Engineer: The target is a type II toxin-antitoxin system RelE/ParE family toxin from Verrucomicrobiaceae: MLPSASLGKPPRPAWRRSLEDETGPPLPRALCDADDAKRWYDHCDEGLGSEFLRSVDECLGRIRRDPGRYRLFKPPYRKTLLRRFPYQVVYEERGESIWVLAVFHSSRDPKQLANRMR

The starting design is a 72-residue minibinder: QSNPSINLPMKIYSEEDLERAFNVAKDIIESSKDKRAWKVSIYVNAPKGSKKRKRLLKKAKKKKKYLEKLAQ

Backbone model:
């Protein structure tokens, strides 16, 4: 009688997914986006990252003045472009606040935003 | 009718994340033409009840207060 070499291993221990699955809304990463872009532009030219952040502030000012003006990206999310930089701001209205989902390079695959949406 | 506030949220996993978020938020608010529009939301990604979560929340609360004062 041959010994069985096919005995299964016990199931791997269950492990929990990251805490955001338990504790709240989808990942809010818009500040990380802005920081990553700022660092990248500063690497290109000193001070360019600061110019980028000013462009973000200008864009958010435009959104505040008329939140419904810009085209839908994927309801309820809308998007618009920064001036001077090939980045989009993706946002939604939540009550009396504008919530920024992403500051996202125009050439990147928008499917990368899926885990930020609800 | 006042304009809605802007919320530029961040989820942090470490003190390094918190420092990066703080510095970029500080830079934006300092140069903003409308500082009062800004709200800061910081979400801590750590297990409930953990020492890591308590430490990060304490630090995040201090930095949030600073940014809110800056955005007054």
């Amino acid at each position: 009688m041959l010994p069985s070499a096919s005995l299964g291993k016990p199931p791997r221990p269950a492990w929990r997914r990251s805490l955001e699955d338990e504790t709240g809304p989808p990942l809010p990463r818009a500040l990380c986006d802005a920081d990553d872009a700022k660092r990248w532009y500063d690497h290109c030219d000193e001070g360019l990252g600061s110019e980028f952040l000013r462009s973000v502030d200008e864009c958010l000012g435009r959104i505040r003045r008329d939140p419904g003006r810009y085209r839908l990206f994927k309801p309820p999310y809308r998007k618009t472009l920064l001036r001077r930089f090939p980045y989009q701001v993706v946002y939604e209205e939540r009550g009396e606040s504008i919530w920024v989902l992403a500051v996202f390079h125009s050439s990147r695959d928008p499917k990368q935003l899926a885990n930020r949406m609800r | 009718q006042s304009n809605p506030s802007i919320n530029l949220p961040m989820k942090i996993y470490s003190e390094e994340d918190l420092e990066r978020a703080f510095n970029v938020a500080k830079d934006i608010i300092e140069s903003s033409k409308d500082k009062r529009a800004w709200k800061v939301s910081i979400y801590v990604n750590a297990p409930k009840g953990s020492k890591k979560r308590k430490r990060l929340l304490k630090k995040a609360k201090k930095k949030k207060k600073y940014l809110e004062k800056l955005a007054q």

How does it sit?

Analyst: Its first strand pairs with the target's strand from E96 to V100. Its first helix lies against target L31, D35 and L53, while the following loop and second strand reach target D57, L60, R64 and W99. All structures and binding effects here are computed and would need experimental confirmation.

Engineer: Which direction does predicted binding move with Y43Q in the binder's second strand?

Analyst: Sharply downward, with no reliable pose. Y43 rests against target W99, and glutamine probably cannot replace that broad aromatic surface.

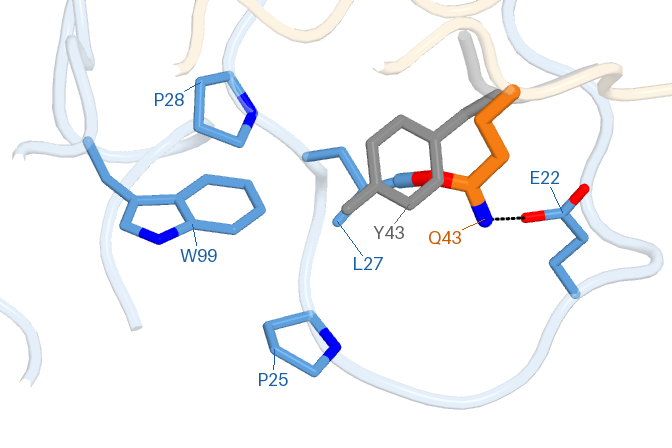
Y43Q near target P28 and W99, with the old side chain gray, the new one orange and target residues blue. Here and below, any dashes link polar atoms that lie close in one sampled model; the text follows the consensus of the predictions, so the two can differ.

Engineer: Is the P9R+R20E mutant predicted to bind more strongly?

Analyst: No, far more weakly, and its placement is uncertain. Binder P9 touches target P28 and W99, while binder R20 forms salt bridges with target D35 and D36. Glutamate would likely repel those acids, but either change could be responsible.

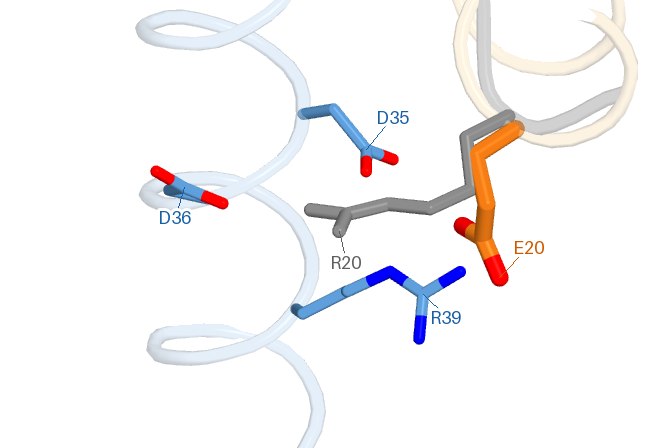
R20E, overlaid on the earlier pose, near target D35, D36 and R39.

Engineer: If S5L were made, would predicted binding suffer?

Analyst: No, it would hold steady. This first-strand position loses its hydrogen bond to target S97 but keeps its backbone pairing with target E96 and I98, which seems to matter more. The parent sequence stays.

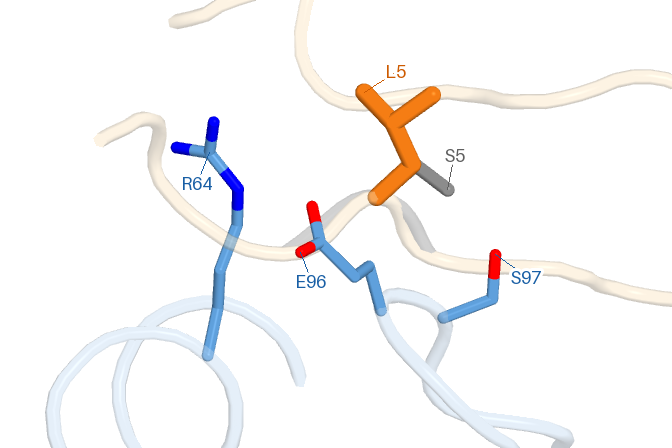
S5L beside target R64, E96 and S97.

Engineer: Which way does modelled binding move with L8Y?

Analyst: Downward. Binder L8 nestles against target A30, L31 and V100. Tyrosine keeps these and reaches target L60, and binder R20 picks up target C32, but the pose shifts. The ring may be too bulky for this hydrophobic spot.

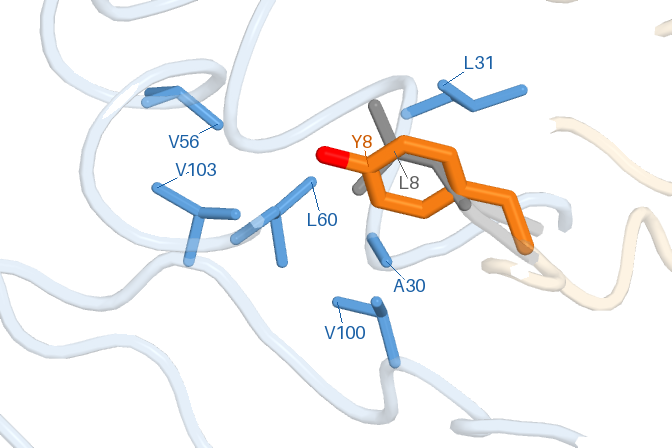
L8Y among target A30, L31, L60 and V100.

Engineer: Is the Y43R mutant predicted to bind more strongly?

Analyst: No, much more weakly, without a dependable pose. Arginine can stack on tryptophan, yet like glutamine it fails to substitute here, suggesting that target W99 favors an aromatic partner.

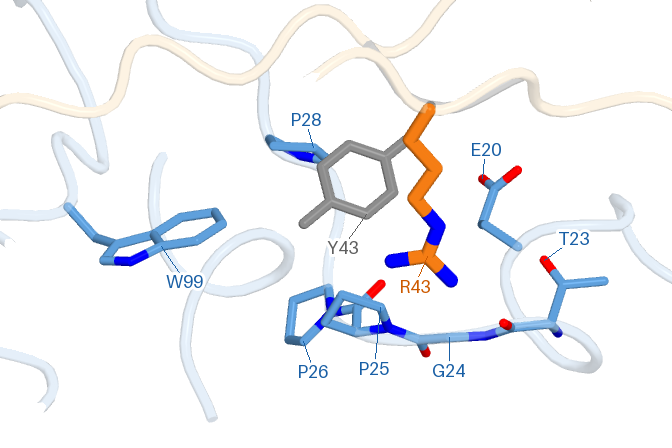
Y43R, overlaid on the earlier pose, near target P28 and W99.

Engineer: Would R20L+A37R hurt predicted binding?

Analyst: Yes, severely, and no convincing pose emerges. Leucine cannot form salt bridges with target D35 and D36, and replacing the binder's loop residue A37 puts a positive charge where alanine touches target R64. Either could explain the drop.

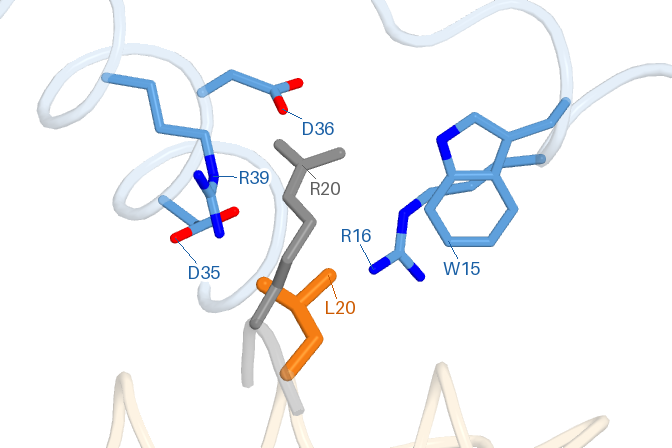
R20L near target D35, D36 and R39.

Engineer: Where does computed binding go with V24H?

Analyst: Steeply downward, with no trustworthy placement. V24, on the binder's first helix, fits against target L31 and D35. A larger, more polar ring probably disrupts that close packing.

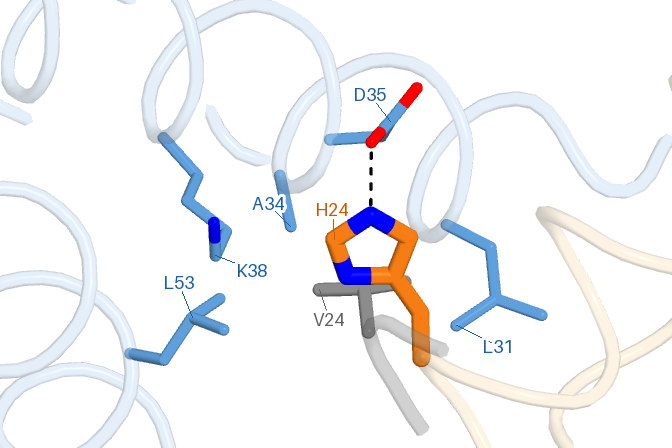
V24H among target L31, A34, D35 and L53.

Engineer: Is the P9V mutant predicted to bind more strongly?

Analyst: Yes, and it becomes the parent sequence. Valine retains the contacts with target P28 and W99, and binder D27 now meets target L53. Valine suits strands and restores the backbone NH that proline lacks, which may steady the first strand.

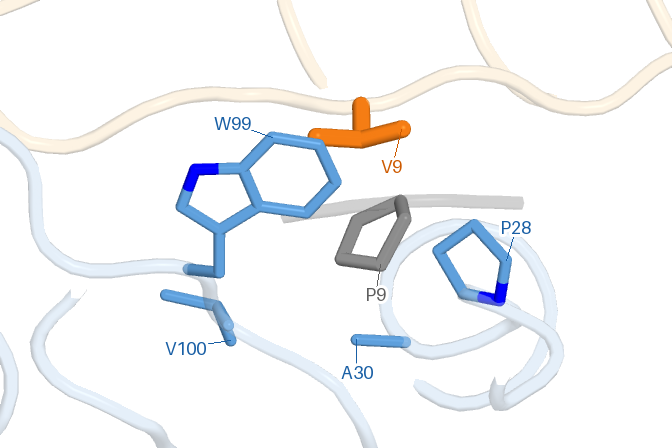
P9V near target P28, W99 and V100.

Engineer: If N3L+K11Q were made, would predicted binding suffer?

Analyst: No, it would improve, so both changes join the parent sequence. In the binder's opening loop, leucine extends the contact from target R64 to R65, perhaps along their aliphatic stems. Glutamine at the first strand's far end keeps target P28 but lets go of L27, and binder S32 loses its hydrogen bond to target D57. Neither change can be credited alone.

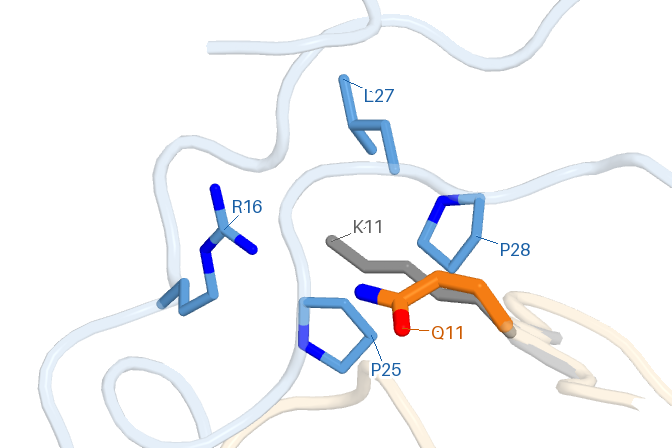
K11Q near target L27 and P28, with the old binder overlaid on the new pose.

Engineer: Which direction does predicted binding move with M10F+A46V?

Analyst: Far downward. Binder position 10 still touches target L31, and loop position 46 has no lasting contact either way. However, the pose shifts, and despite gains elsewhere, binder V9, R20 and A21 lose their packing against target P28, D35 and L31, respectively. The rigid ring may be responsible, but it is not isolated.

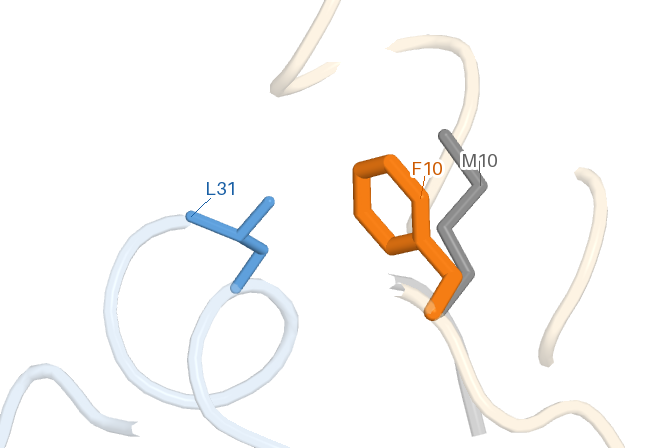
M10F beside target L31.

Engineer: Is the P47L mutant predicted to bind more strongly?

Analyst: No, it appears comparable. Neither residue at this loop position holds onto the target, and although binder S32 regains its bond to target D57, the parent sequence stays.

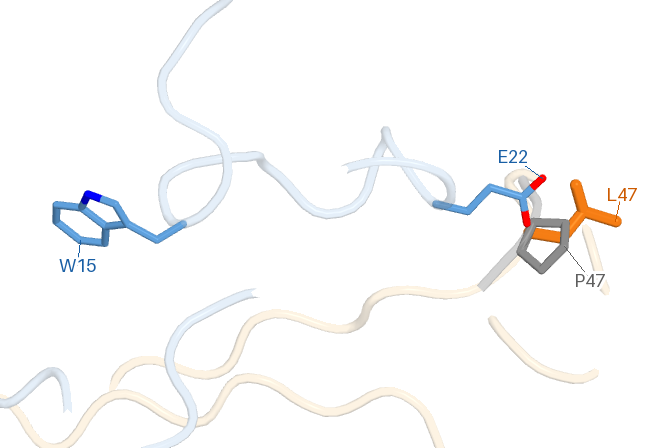
P47L near target W15 and E22.

Engineer: Would S5L hurt predicted binding in the current parent sequence?

Analyst: No, it would again hold steady and is not kept. Serine and leucine make the same backbone bonds with target E96 and I98.

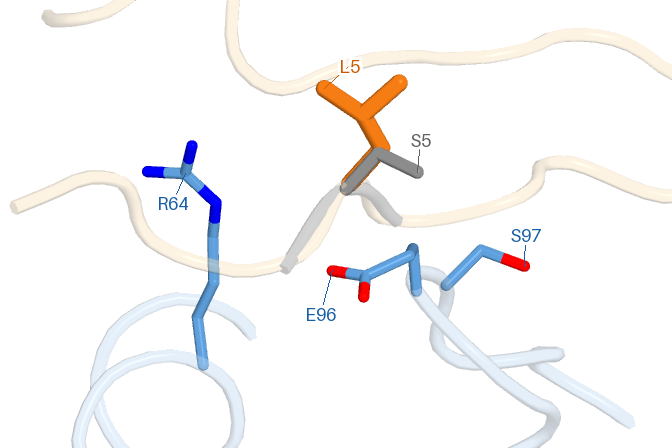
S5L near target R64, E96 and S97.

Engineer: Which way does modelled binding move with R20Y?

Analyst: Sharply downward. Despite nearby positive charges on target R29 and R39, binder R20 bridges to target D35 and D36 and bonds to the backbone of C32. Tyrosine trades all this for contact with target W15. Binder N7 also loses its pairing with target V100, and binder V9 and A21 lose packing. The arginine looks like an anchor.

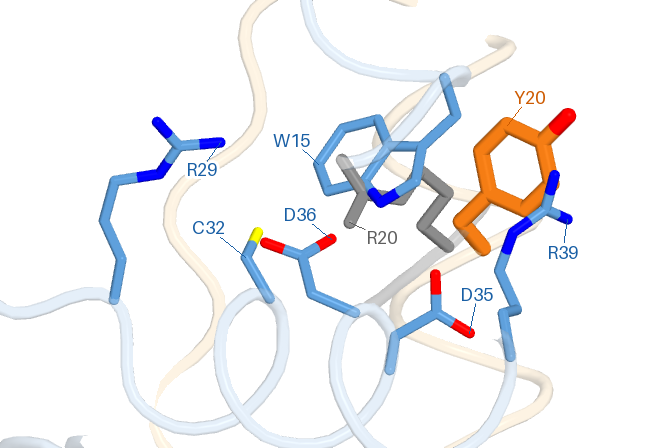
R20Y among target W15, C32, D35 and D36.

Engineer: Is the W38Y mutant predicted to bind more strongly?

Analyst: Yes, and it becomes the parent sequence. On the second strand, tyrosine keeps the contact with target L60 and makes a hydrogen bond to target D57, which tryptophan makes in the starting design but has since lost. Binder S32 also bonds to D57, while binder P4 and I28 gain packing on target S97 and L53. A smaller ring with a hydroxyl seems to suit this mixed surface.

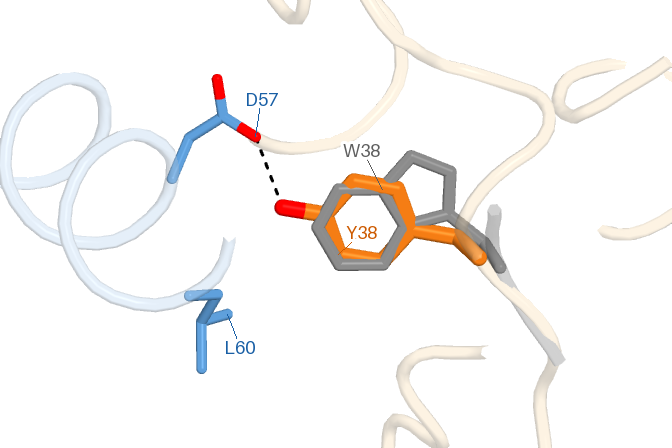
W38Y beside target D57 and L60.

Engineer: If D34P were made, would predicted binding suffer?

Analyst: Yes, greatly. The binder's loop loses its salt bridge to target R64, along with the S32 bond to target D57 and A37's packing on R64. Binder I28 and R36 now reach D57, though R36 also approaches the positive target R65. Both the lost charge and proline's constrained backbone may contribute.

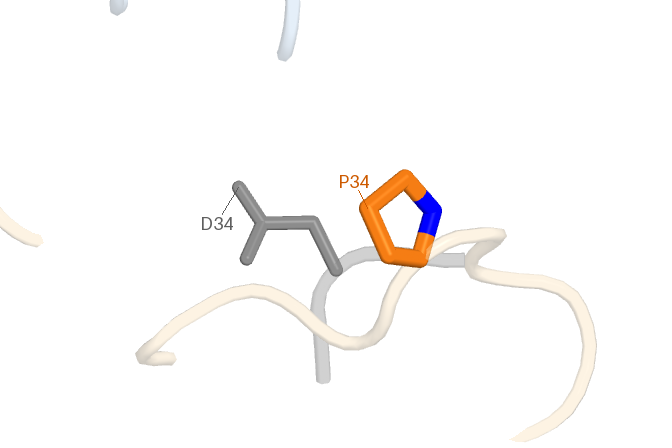
D34P, with the old binder overlaid on the new pose and no target residue close enough to draw.

Engineer: Where does computed binding go with I6M?

Analyst: Nowhere; it stays flat. Methionine keeps this first-strand position against target L60, R64 and I98 and adds I63, while binder S5 loses its bond to target S97. The parent sequence stays.

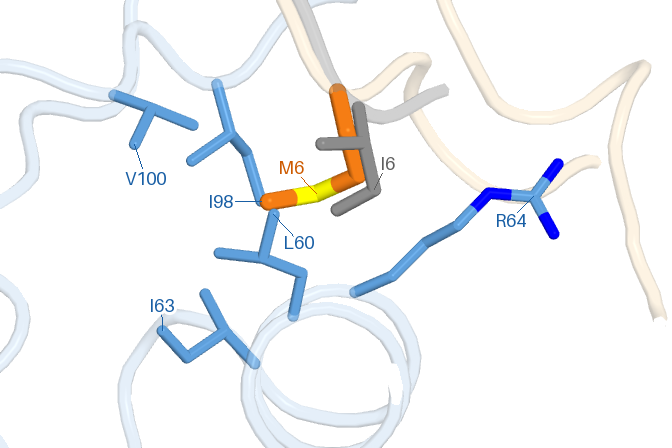
I6M among target L60, I63, R64 and I98.

Engineer: Is the N7R mutant predicted to bind more strongly?

Analyst: No, it appears comparable and is not adopted. The pose shifts, but backbone pairing with target I98 and V100 and packing on W99 persist, so the backbone probably does most of the work.

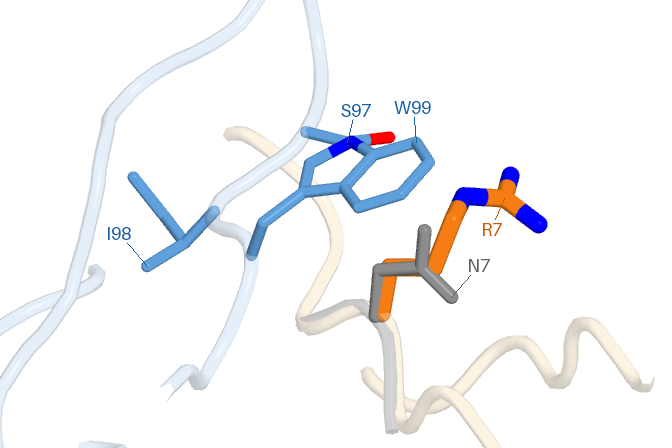
N7R beside target S97, I98 and W99.

Engineer: Would L3W+I6V hurt predicted binding?

Analyst: No, it would hold steady. Tryptophan covers target R64 and R65 as leucine does, and the shorter valine keeps target L60 and R64 but loses I98. The changes could be neutral or offsetting, and neither is kept.

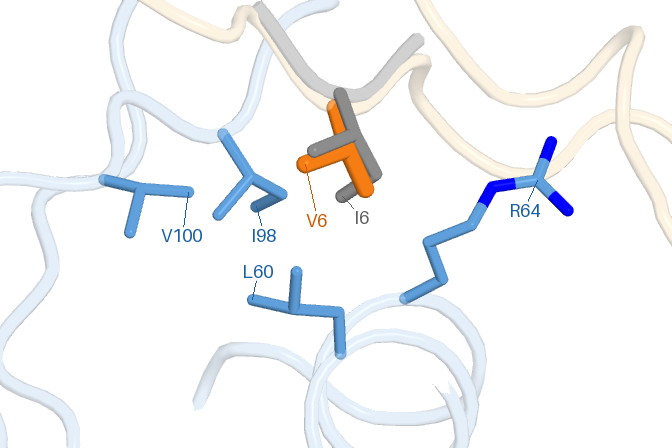
I6V near target L60, R64 and I98, with the old binder overlaid on the new pose.

Engineer: Which direction does predicted binding move with Q11E+R53K?

Analyst: It stays flat, leaving the parent sequence in place. Binder Q11, now touching target L27 and P28, bonds to L27's backbone, whereas glutamate keeps only the L27 packing. Position 53, on the binder's second helix, has no persistent target contact either way.

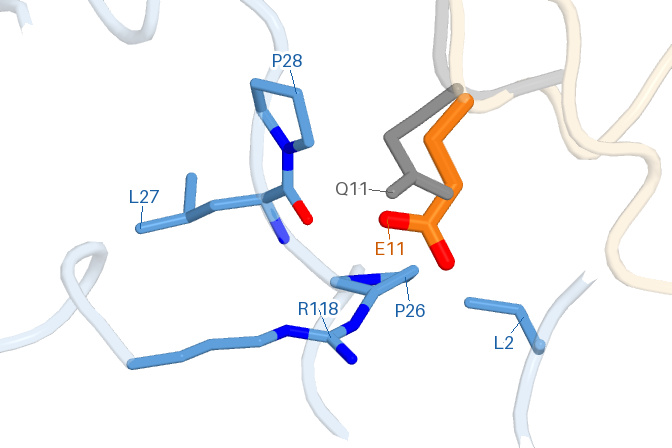
Q11E near target L27 and P28.

Engineer: Which design comes out best overall?

Analyst: The one carrying N3L+P9V+K11Q+W38Y, which has a confidently modelled interface and is predicted to bind far better than the start: QSLPSINLVMQIYSEEDLERAFNVAKDIIESSKDKRAYKVSIYVNAPKGSKKRKRLLKKAKKKKKYLEKLAQ

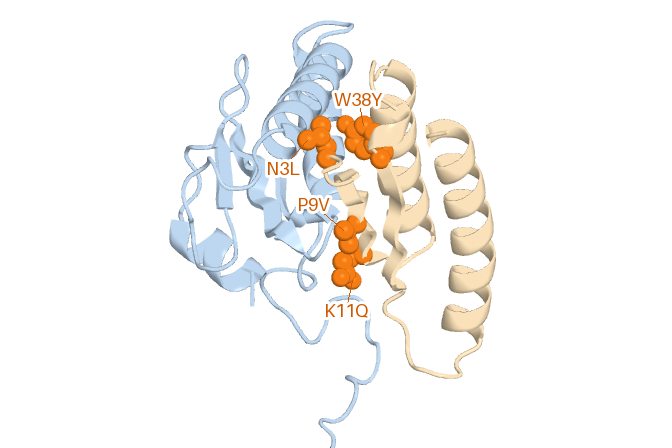
The final complex, with the target pale blue, the binder pale orange and side chains that differ from the start as orange spheres.

Engineer: What does this target want from a binder?

Analyst: The predictions favor a strand paired with target E96 to V100 through binder positions 5 and 7, where side chains have some freedom. Alongside, they favor aliphatic residues at 6 and 8, and valine over proline at 9. Leucine at 3 and glutamine at 11 help as a pair.

Beyond that strand, they favor arginine at 20 for target D35 and D36, a compact hydrophobic residue at 24, aspartate at 34 for target R64, tyrosine at 38 for target D57 and L60, and an aromatic ring at 43 for target W99. They argue against removing those salt bridges, putting rings at 8 or 24, placing proline at 34, or swapping Y43 for a flexible polar side chain.